The target is antibiotic biosynthesis monooxygenase from Rhodobacterales.

Target sequence: MYARITPYKMKPGSKDAAMKIMDKLKDQIMALPGQHSFLNVLDDKAGSGYVVSTTELSETSPETAEKIKGLWANFASYIEGQPQAHSFEVLADWKR

Starting nanobody, numbered sequentially along the chain: QVQLVESGGGVVQPGRSLRLSCAASGSVSSIVNMGWYRQAPGKQRELVASITSGIGLTNYADSVKGRFTISRDNSKNTMYLQMNSLKPEDTAVYYCYAVTLVSLGPDSFRFRHYWGQGTQVTVSS

The two are predicted to dock like this:
């Protein structure tokens, strides 16, 4: 199991708008090749967040990378800076 | 490079309607989002409405929700803002904007913003 983690900045106070967009994208996000779980966390006051996606695939294909950027494009009015994804191996994933 | 030209502004009485148009030209295939900002005298510029290129997702400021409708004609690369039930508080310069996605590699990107010159909307008796 692998994780793709993307730190991002968003205009402070954009939480409600972002959640409405997220609701419409759930099926596309969960249909990505190898997609296992998806977590998006935000400090709305600071405008700082992380997307944490877990996948069965050790690498993201160029095609999937372009699909992921297409999903981010829906947040274009709210996202600031240059989001950069980083890849990790999952060492533990404990749920109740 | 994207160029944006607004039209359709004017002076109207309260309760009337206007339709703004924004024609896009240049590198229009890279546009991922378009929308409208407005700026009233003495106030900060605010987002009015936006629409994405892909799934056509729309967002509106609370102050215009239910009265304004954003739409897009992809065949003409033109975006519209239908403004109904206009109020004196809607008086502002309305700016069309567009956003392009710039890939910085498989794992990174940024957005670029482009602006029109603005069109005046005045709502007064």
């Amino acid at each position: 199991m692998y994780a793709r983690i993307t730190p991002y900045k968003m205009k402070p106070g954009s939480k409600d708008a972002a959640m409405k967009i997220m609701d419409k994208l759930k099926d596309q996000i969960m249909a990505l090749p190898g997609q296992h779980s998806f977590l998006n966390v935000l400090d709305d006051k600071a405008g700082s967040g992380y997307v944490v996606s877990t996948t069965e695939l050790s690498e993201t294909s160029p095609e999937t990378a372009e699909k992921i950027k297409g999903l981010w494009a829906n947040f274009a009015s709210y996202i600031e800076g240059q989001p950069q994804a980083h890849s990790f191996e999952v060492l533990a994933d404990w749920k109740r | 490079q994207v160029q944006l030209v607004e039209s359709g502004g004017g002076v109207v009485q309260p309760g009337r309607s206007l339709r703004l148009s924004c024609a896009a030209s240049g590198s229009v295939s890279s546009i991922v989002n378009m929308g409208w900002y407005r700026q009233a005298p003495g106030k900060q510029r605010e987002l009015v409405a936006s629409i994405t290129s892909g799934i056509g997702l729309t967002n509106y400021a609370d102050s215009v929700k239910g009265r304004f409708t954003i739409s897009r004609d992809n065949s003409k690369n033109t975006m519209y803002l239908q403004m109904n039930s206009l109020k004196p508080e809607d008086t502002a310069v309305y700016y069309c904007y567009a956003v392009t996605l710039v890939s910085l590699g498989p794992d990174s990107f940024r957005f670029r913003h482009y602006w029109g010159q603005g069109t005046q909307v005045t709502v007064s008796s």

All structures and binding outcomes described here are computed predictions, and none has been measured in an assay.

The first mutant changes Leu104 to Lys in the binder's CDR3, and predicted binding is about the same. Either side chain rests against the target's Gln82, so the lysine's hydrocarbon stem seems an adequate substitute for leucine. The starting design remains the baseline.

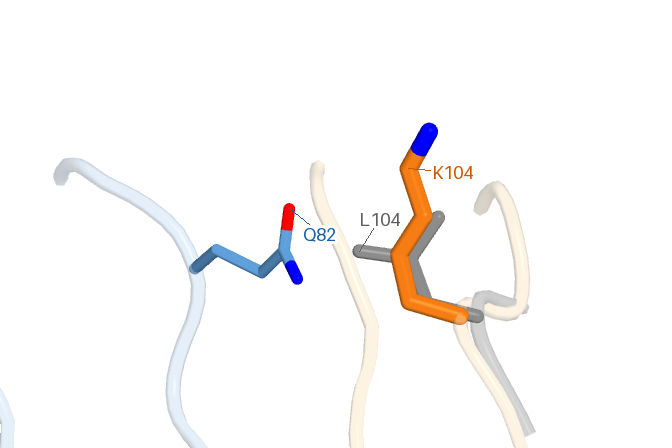
Leu104 to Lys beside target Gln82, with the old side chain in gray, the new one in orange and the target in blue. Only one of the repeated predictions is pictured each time, with dashes for its possible hydrogen bonds; the text counts only contacts that most of the models share.

Changing Val99 to Ala in CDR3 makes predicted binding stronger. Valine lies against the target's Ala76, whereas alanine only grazes it. The smaller residue may relieve crowding, though the contacts alone do not explain the gain. This mutant becomes the baseline.

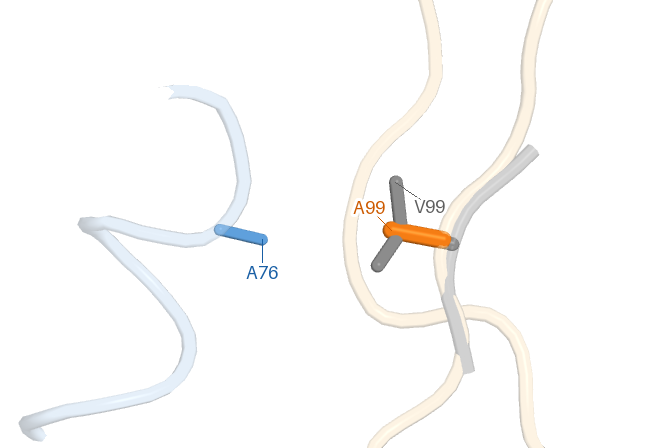
Val99 to Ala beside target Ala76.

With Gly54 to Ala in CDR2, predicted binding is essentially unchanged. Both residues merely brush the target's Asn74, so the added methyl group appears to have little to do. Glycine stays.

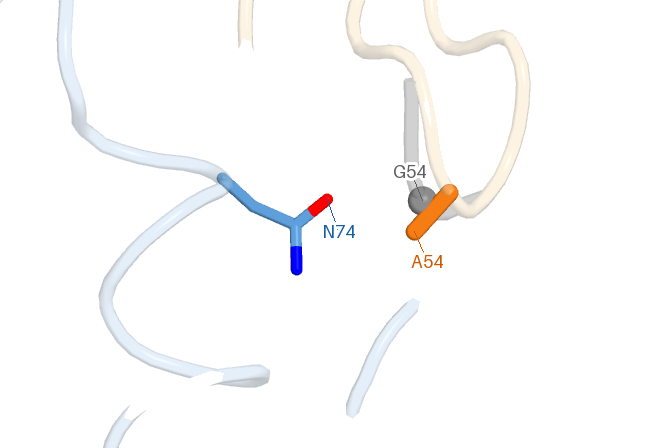
Gly54 to Ala beside target Asn74.

The next mutant combines Ser50 to Tyr in CDR2 with Phe109 to Ile and Arg110 to Ser in CDR3. Predicted binding is far weaker. Tyr50 gains a hydrogen bond to the backbone of the target's Asn74, and Ser110 gains one to its Gln82. Ile109, however, keeps the target's Trp72 and Pro83 but loses Lys69, and the binder's neighbouring Ser108 lets go of target Pro83 and Gln84. A poorer CDR3 fit may outweigh the new bonds, but no single mutation can be blamed. None is kept.

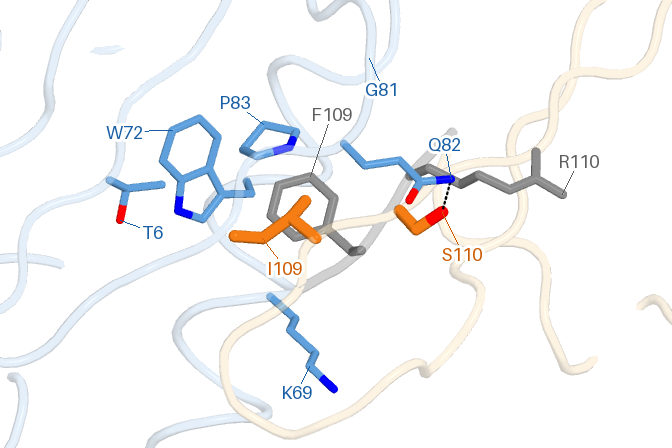
Phe109 to Ile and Arg110 to Ser, with target Lys69, Trp72, Gln82 and Pro83.

Mutating Phe111 to Leu in CDR3 gives weaker predicted binding. The ring covers the target's Ala73, Ala76 and Ile79, while leucine fails to reach Ala73. Hydrophobic character alone seems insufficient for a patch this broad, and Phe111 stays.

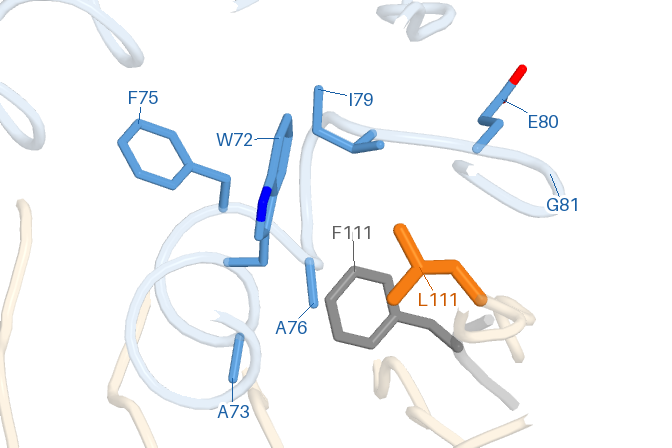
Phe111 to Leu, with target Ala73, Ala76 and Ile79.

Arg110 to Ile in CDR3 leaves predicted binding about level. The arginine's packing against target Gln82 disappears, and isoleucine only skims target Gly81. New hydrogen bonds from the binder's Ser108 to the target's Gln82 and Gln84 may compensate. The baseline is retained.

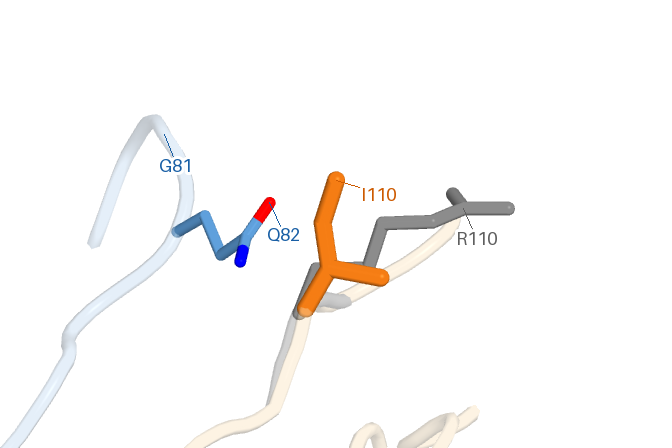
Arg110 to Ile beside target Gly81 and Gln82.

When the mutation is Phe109 to Gln in CDR3, predicted binding is weaker. The backbone hydrogen bond with the target's Pro83 survives, but packing against its Lys69, Trp72 and Pro83 is lost. The binder's Ser103 and Gly105 also lose their hydrogen bonds to that lysine. The ring probably both covers nonpolar surface and steadies the loop, tasks that suit a polar amide poorly. The mutation is discarded.

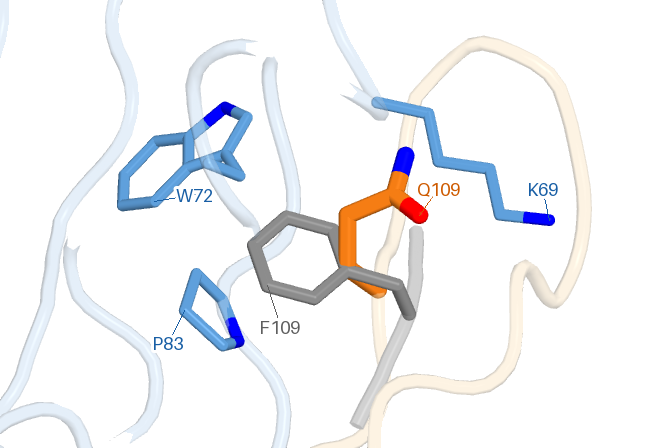
Phe109 to Gln, with target Lys69, Trp72 and Pro83.

Together, Asn33 to Glu in CDR1, Ser50 to Gly in CDR2 and Leu104 to Ile in CDR3 make little difference to predicted binding. Glu33 keeps a hydrogen bond to the target's Ser77 and adds one to that residue's backbone, but gives up packing against target Ala76. Gly50 sheds only marginal contacts, and Ile104 still meets target Gln82. Gains and losses may cancel, and the baseline stands.

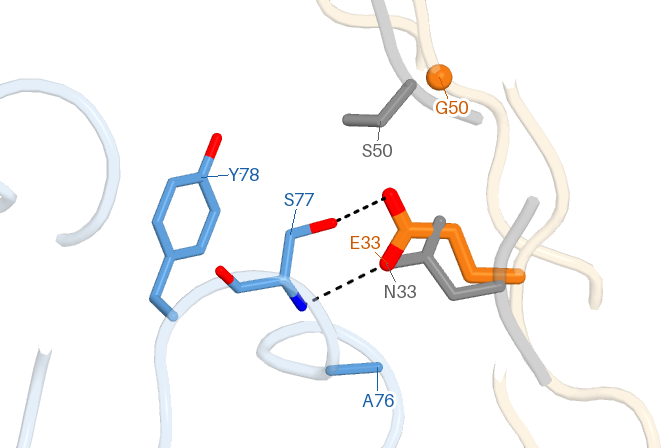
Asn33 to Glu and Ser50 to Gly, with target Ala76, Ser77 and Tyr78.

Phe111 to Gln in CDR3 makes predicted binding far weaker. The mutant cannot be placed on the target with confidence, so its contacts are unknown. A likely reason is that glutamine cannot replace the ring on the nonpolar surface of the target's Ala73, Ala76 and Ile79, which fits the milder loss with leucine. Phenylalanine is retained.

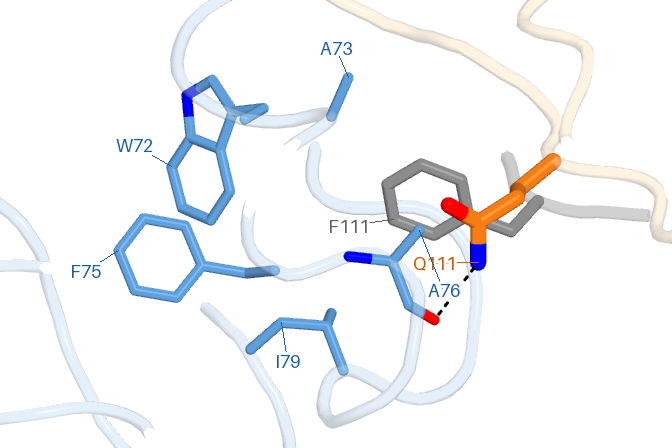
Phe111 to Gln, with target Trp72, Ala73, Phe75, Ala76 and Ile79.

A mutant carrying Asn33 to Asp in CDR1, along with Thr52 to Ile and Ser53 to Ile in CDR2, has stronger predicted binding. Asp33 preserves the contact with target Ala76 and the hydrogen bond to target Ser77. Position 53 makes no lasting contact before or after. Ile52 still meets the target's Asn74 and now reaches its Ile21. This added hydrophobic contact is a plausible contributor, but the mutations are not separated here. All three enter the baseline.

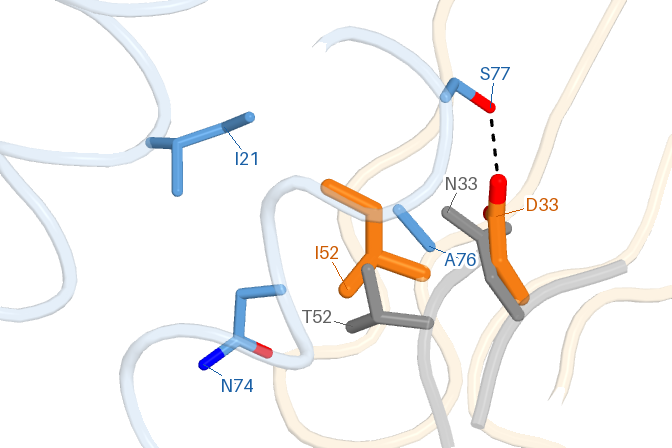
Asn33 to Asp and Thr52 to Ile, with target Ile21, Asn74, Ala76 and Ser77.

Combining Val32 to Phe in CDR1 with Ile52 to Tyr and Leu57 to Ile in CDR2 yields much weaker predicted binding. In the baseline, Val32 sits against target Ala73, Ile52 against target Ile21 and Asn74, and Leu57 against target Lys20 and Ile21. The new aromatic rings may be too bulky for these sites, but no reliable model of the complex emerges and the cause is unresolved. The baseline is kept.

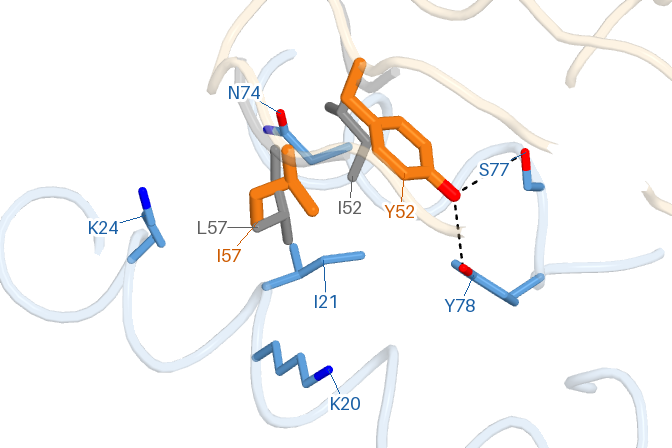
Ile52 to Tyr and Leu57 to Ile, with target Lys20, Ile21, Lys24 and Asn74.

After Gly54 to Arg in CDR2, predicted binding hardly moves. Where glycine only grazes the target's Asn74, arginine lies against its Gly70 and hydrogen bonds to the backbone there. The cost of ordering a long, flexible side chain may offset these contacts. The mutation is not adopted.

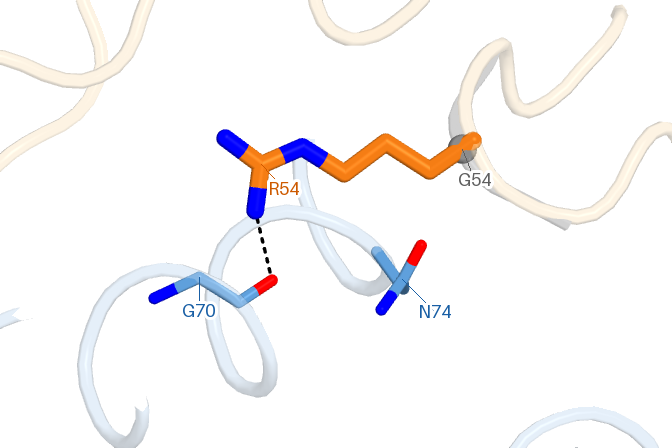
Gly54 to Arg beside target Gly70 and Asn74.

Gly54 to Leu, at the same position, leaves predicted binding much as it is. Leucine makes only glancing contact with the target's Gly70, Ala73 and Asn74, suggesting that there is no pocket here to fill. Glycine remains.

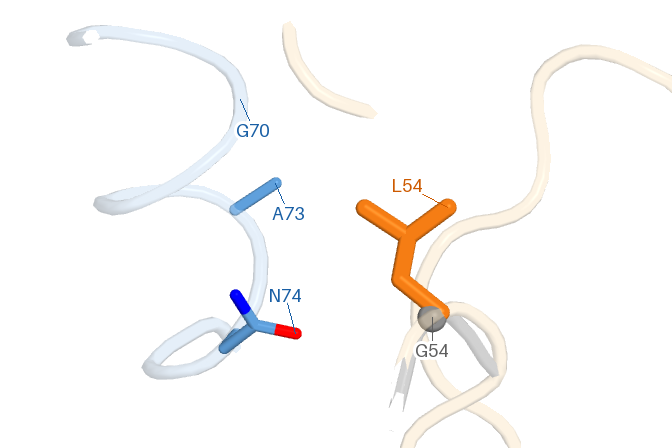
Gly54 to Leu, with target Gly70, Ala73 and Asn74.

With Tyr97 to Ser at the base of CDR3, predicted binding becomes stronger. In this baseline the tyrosine only brushes the target's Ala76 and Ser77, and serine makes no persistent contact. Elsewhere, the binder's Ser50 gains a hydrogen bond to target Tyr78, its Leu57 meets target Lys24, and its Phe109 recovers the backbone bond with target Pro83. Removing bulk may let the surrounding loops settle. Ser97 joins the baseline.

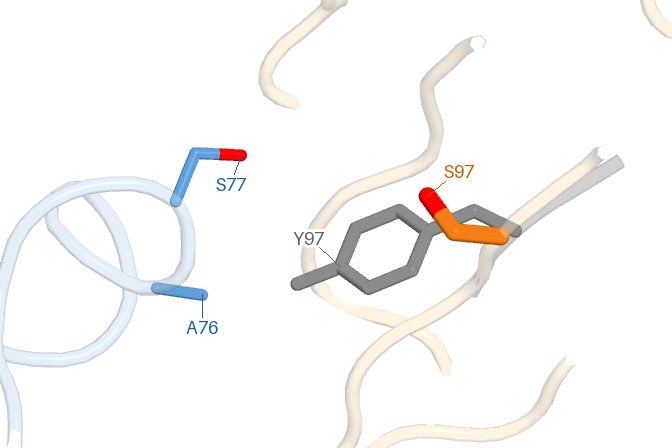
Tyr97 to Ser beside target Ala76 and Ser77.

The CDR3 mutations Leu101 to Trp, Phe109 to Ile and His113 to Tyr together give weaker predicted binding. Trp101 touches the same target residues as leucine, Lys69 and Ala73, and Tyr113 adds packing and a hydrogen bond at target Ala76. Ile109 picks up the target's Ala73 but loses its Lys69 and the backbone bond with its Pro83. Losing the ring at 109 is a reasonable suspect, although this mutant does not isolate it. All three are dropped.

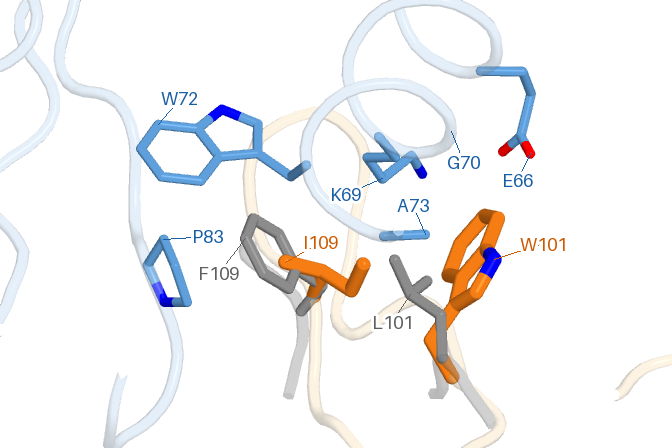
Phe109 to Ile and Leu101 to Trp, with target Lys69, Trp72, Ala73 and Pro83.

For Ile52 to Ala in CDR2, predicted binding is about equal to the baseline's. Alanine keeps the target's Asn74 and loses its Ile21, which the binder's Ile55 now contacts instead. A neighbour can apparently cover this spot, which cautions against crediting the earlier triple mutant's gain to Ile52 alone. Isoleucine stays.

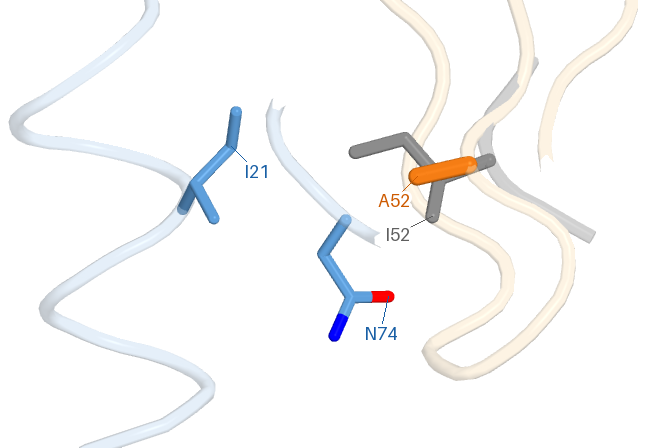
Ile52 to Ala beside target Ile21 and Asn74.

Gly54 to Ala, made on the present baseline, produces no appreciable change in predicted binding. Glycine now has no regular target contact, and alanine just reaches the target's Asn74, probably too lightly to matter. It is not carried forward.

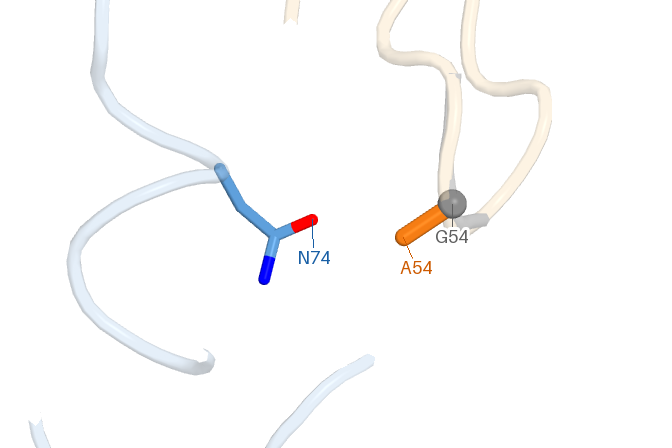
Gly54 to Ala beside target Asn74.

Changing Gly56 to Asp in CDR2 leaves predicted binding about the same. Neither residue engages the target consistently, so the new charge presumably faces solvent. The baseline holds.

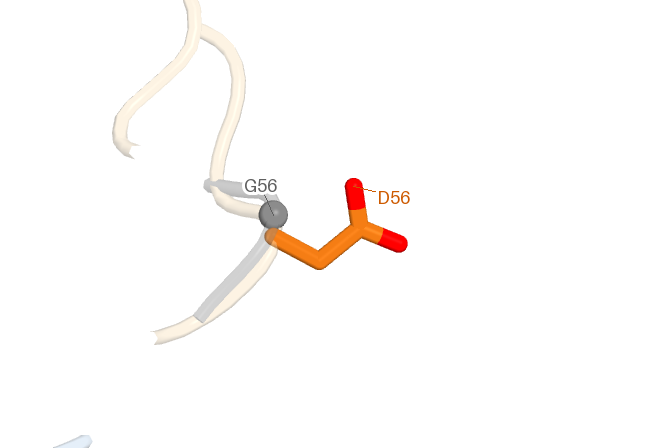
Gly56 to Asp, with no target residue near enough to be drawn.

Phe109 to Met in CDR3 results in weaker predicted binding. Methionine retains the packing against the target's Lys69, Trp72 and Pro83 as well as the backbone bond, so its own contacts do not explain the loss. Elsewhere, the binder's Asp33, Ser103 and Phe111 lose packing against the target's Ala76, Lys69 and Phe75, respectively. A rigid ring may organize the interface better than a flexible chain does. Phe109 is kept.

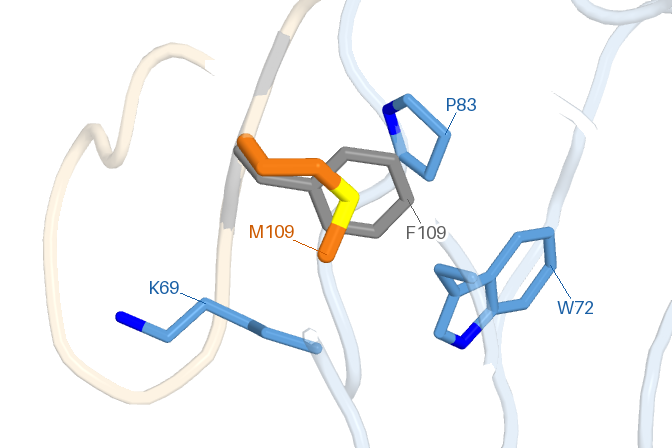
Phe109 to Met, with target Lys69, Trp72 and Pro83.

The best design overall carries Asn33 to Asp, Thr52 to Ile, Ser53 to Ile, Tyr97 to Ser and Val99 to Ala. Its predicted binding is far stronger than that of the starting nanobody, and its interface is modelled with confidence.

Final sequence: QVQLVESGGGVVQPGRSLRLSCAASGSVSSIVDMGWYRQAPGKQRELVASIIIGIGLTNYADSVKGRFTISRDNSKNTMYLQMNSLKPEDTAVYYCSAATLVSLGPDSFRFRHYWGQGTQVTVSS

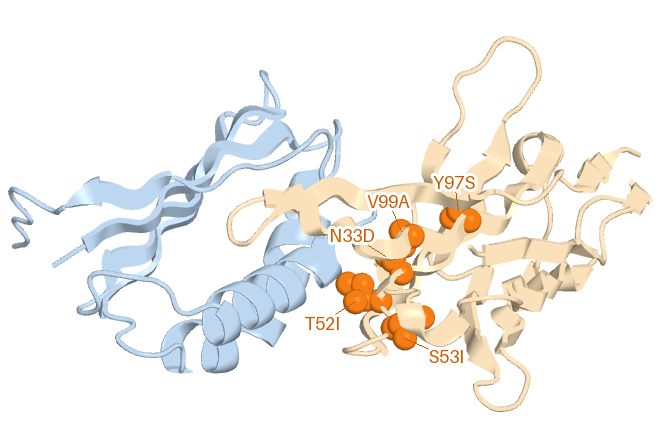
The final complex, with the target in pale blue, the binder in pale orange and the side chains that differ from the start as orange spheres.

Against this target, the predictions most clearly favor phenylalanine at binder positions 109 and 111. Phe109 lies against the target's Lys69, Trp72 and Pro83, and Phe111 covers its Ala73, Phe75, Ala76 and Ile79. Polar contacts accompany the rings: the binder's Asp107 forms a salt bridge with target Arg4, and its Ser103 and Gly105 hydrogen bond to target Lys69, although no mutant alters these positions.

Outside CDR3, the favored design has hydrogen-bonding side chains at binder positions 33 and 50, facing the target's Ser77 and Tyr78. Its aliphatic residues at 52, 55 and 57 cover the target's Lys20, Ile21 and Lys24, with alanine also tolerated at 52. At binder positions 97 and 99, near target Ala76, the predictions prefer small side chains. The single mutations at 54, 56, 104 and 110 make little difference.

The predictions argue against aliphatic or polar replacements for either phenylalanine. They also suggest caution with aromatic bulk at binder positions 32, 50 and 52, though that evidence comes only from combined mutations. An added hydrogen bond does not by itself promise stronger predicted binding, particularly when the aromatic packing is disturbed.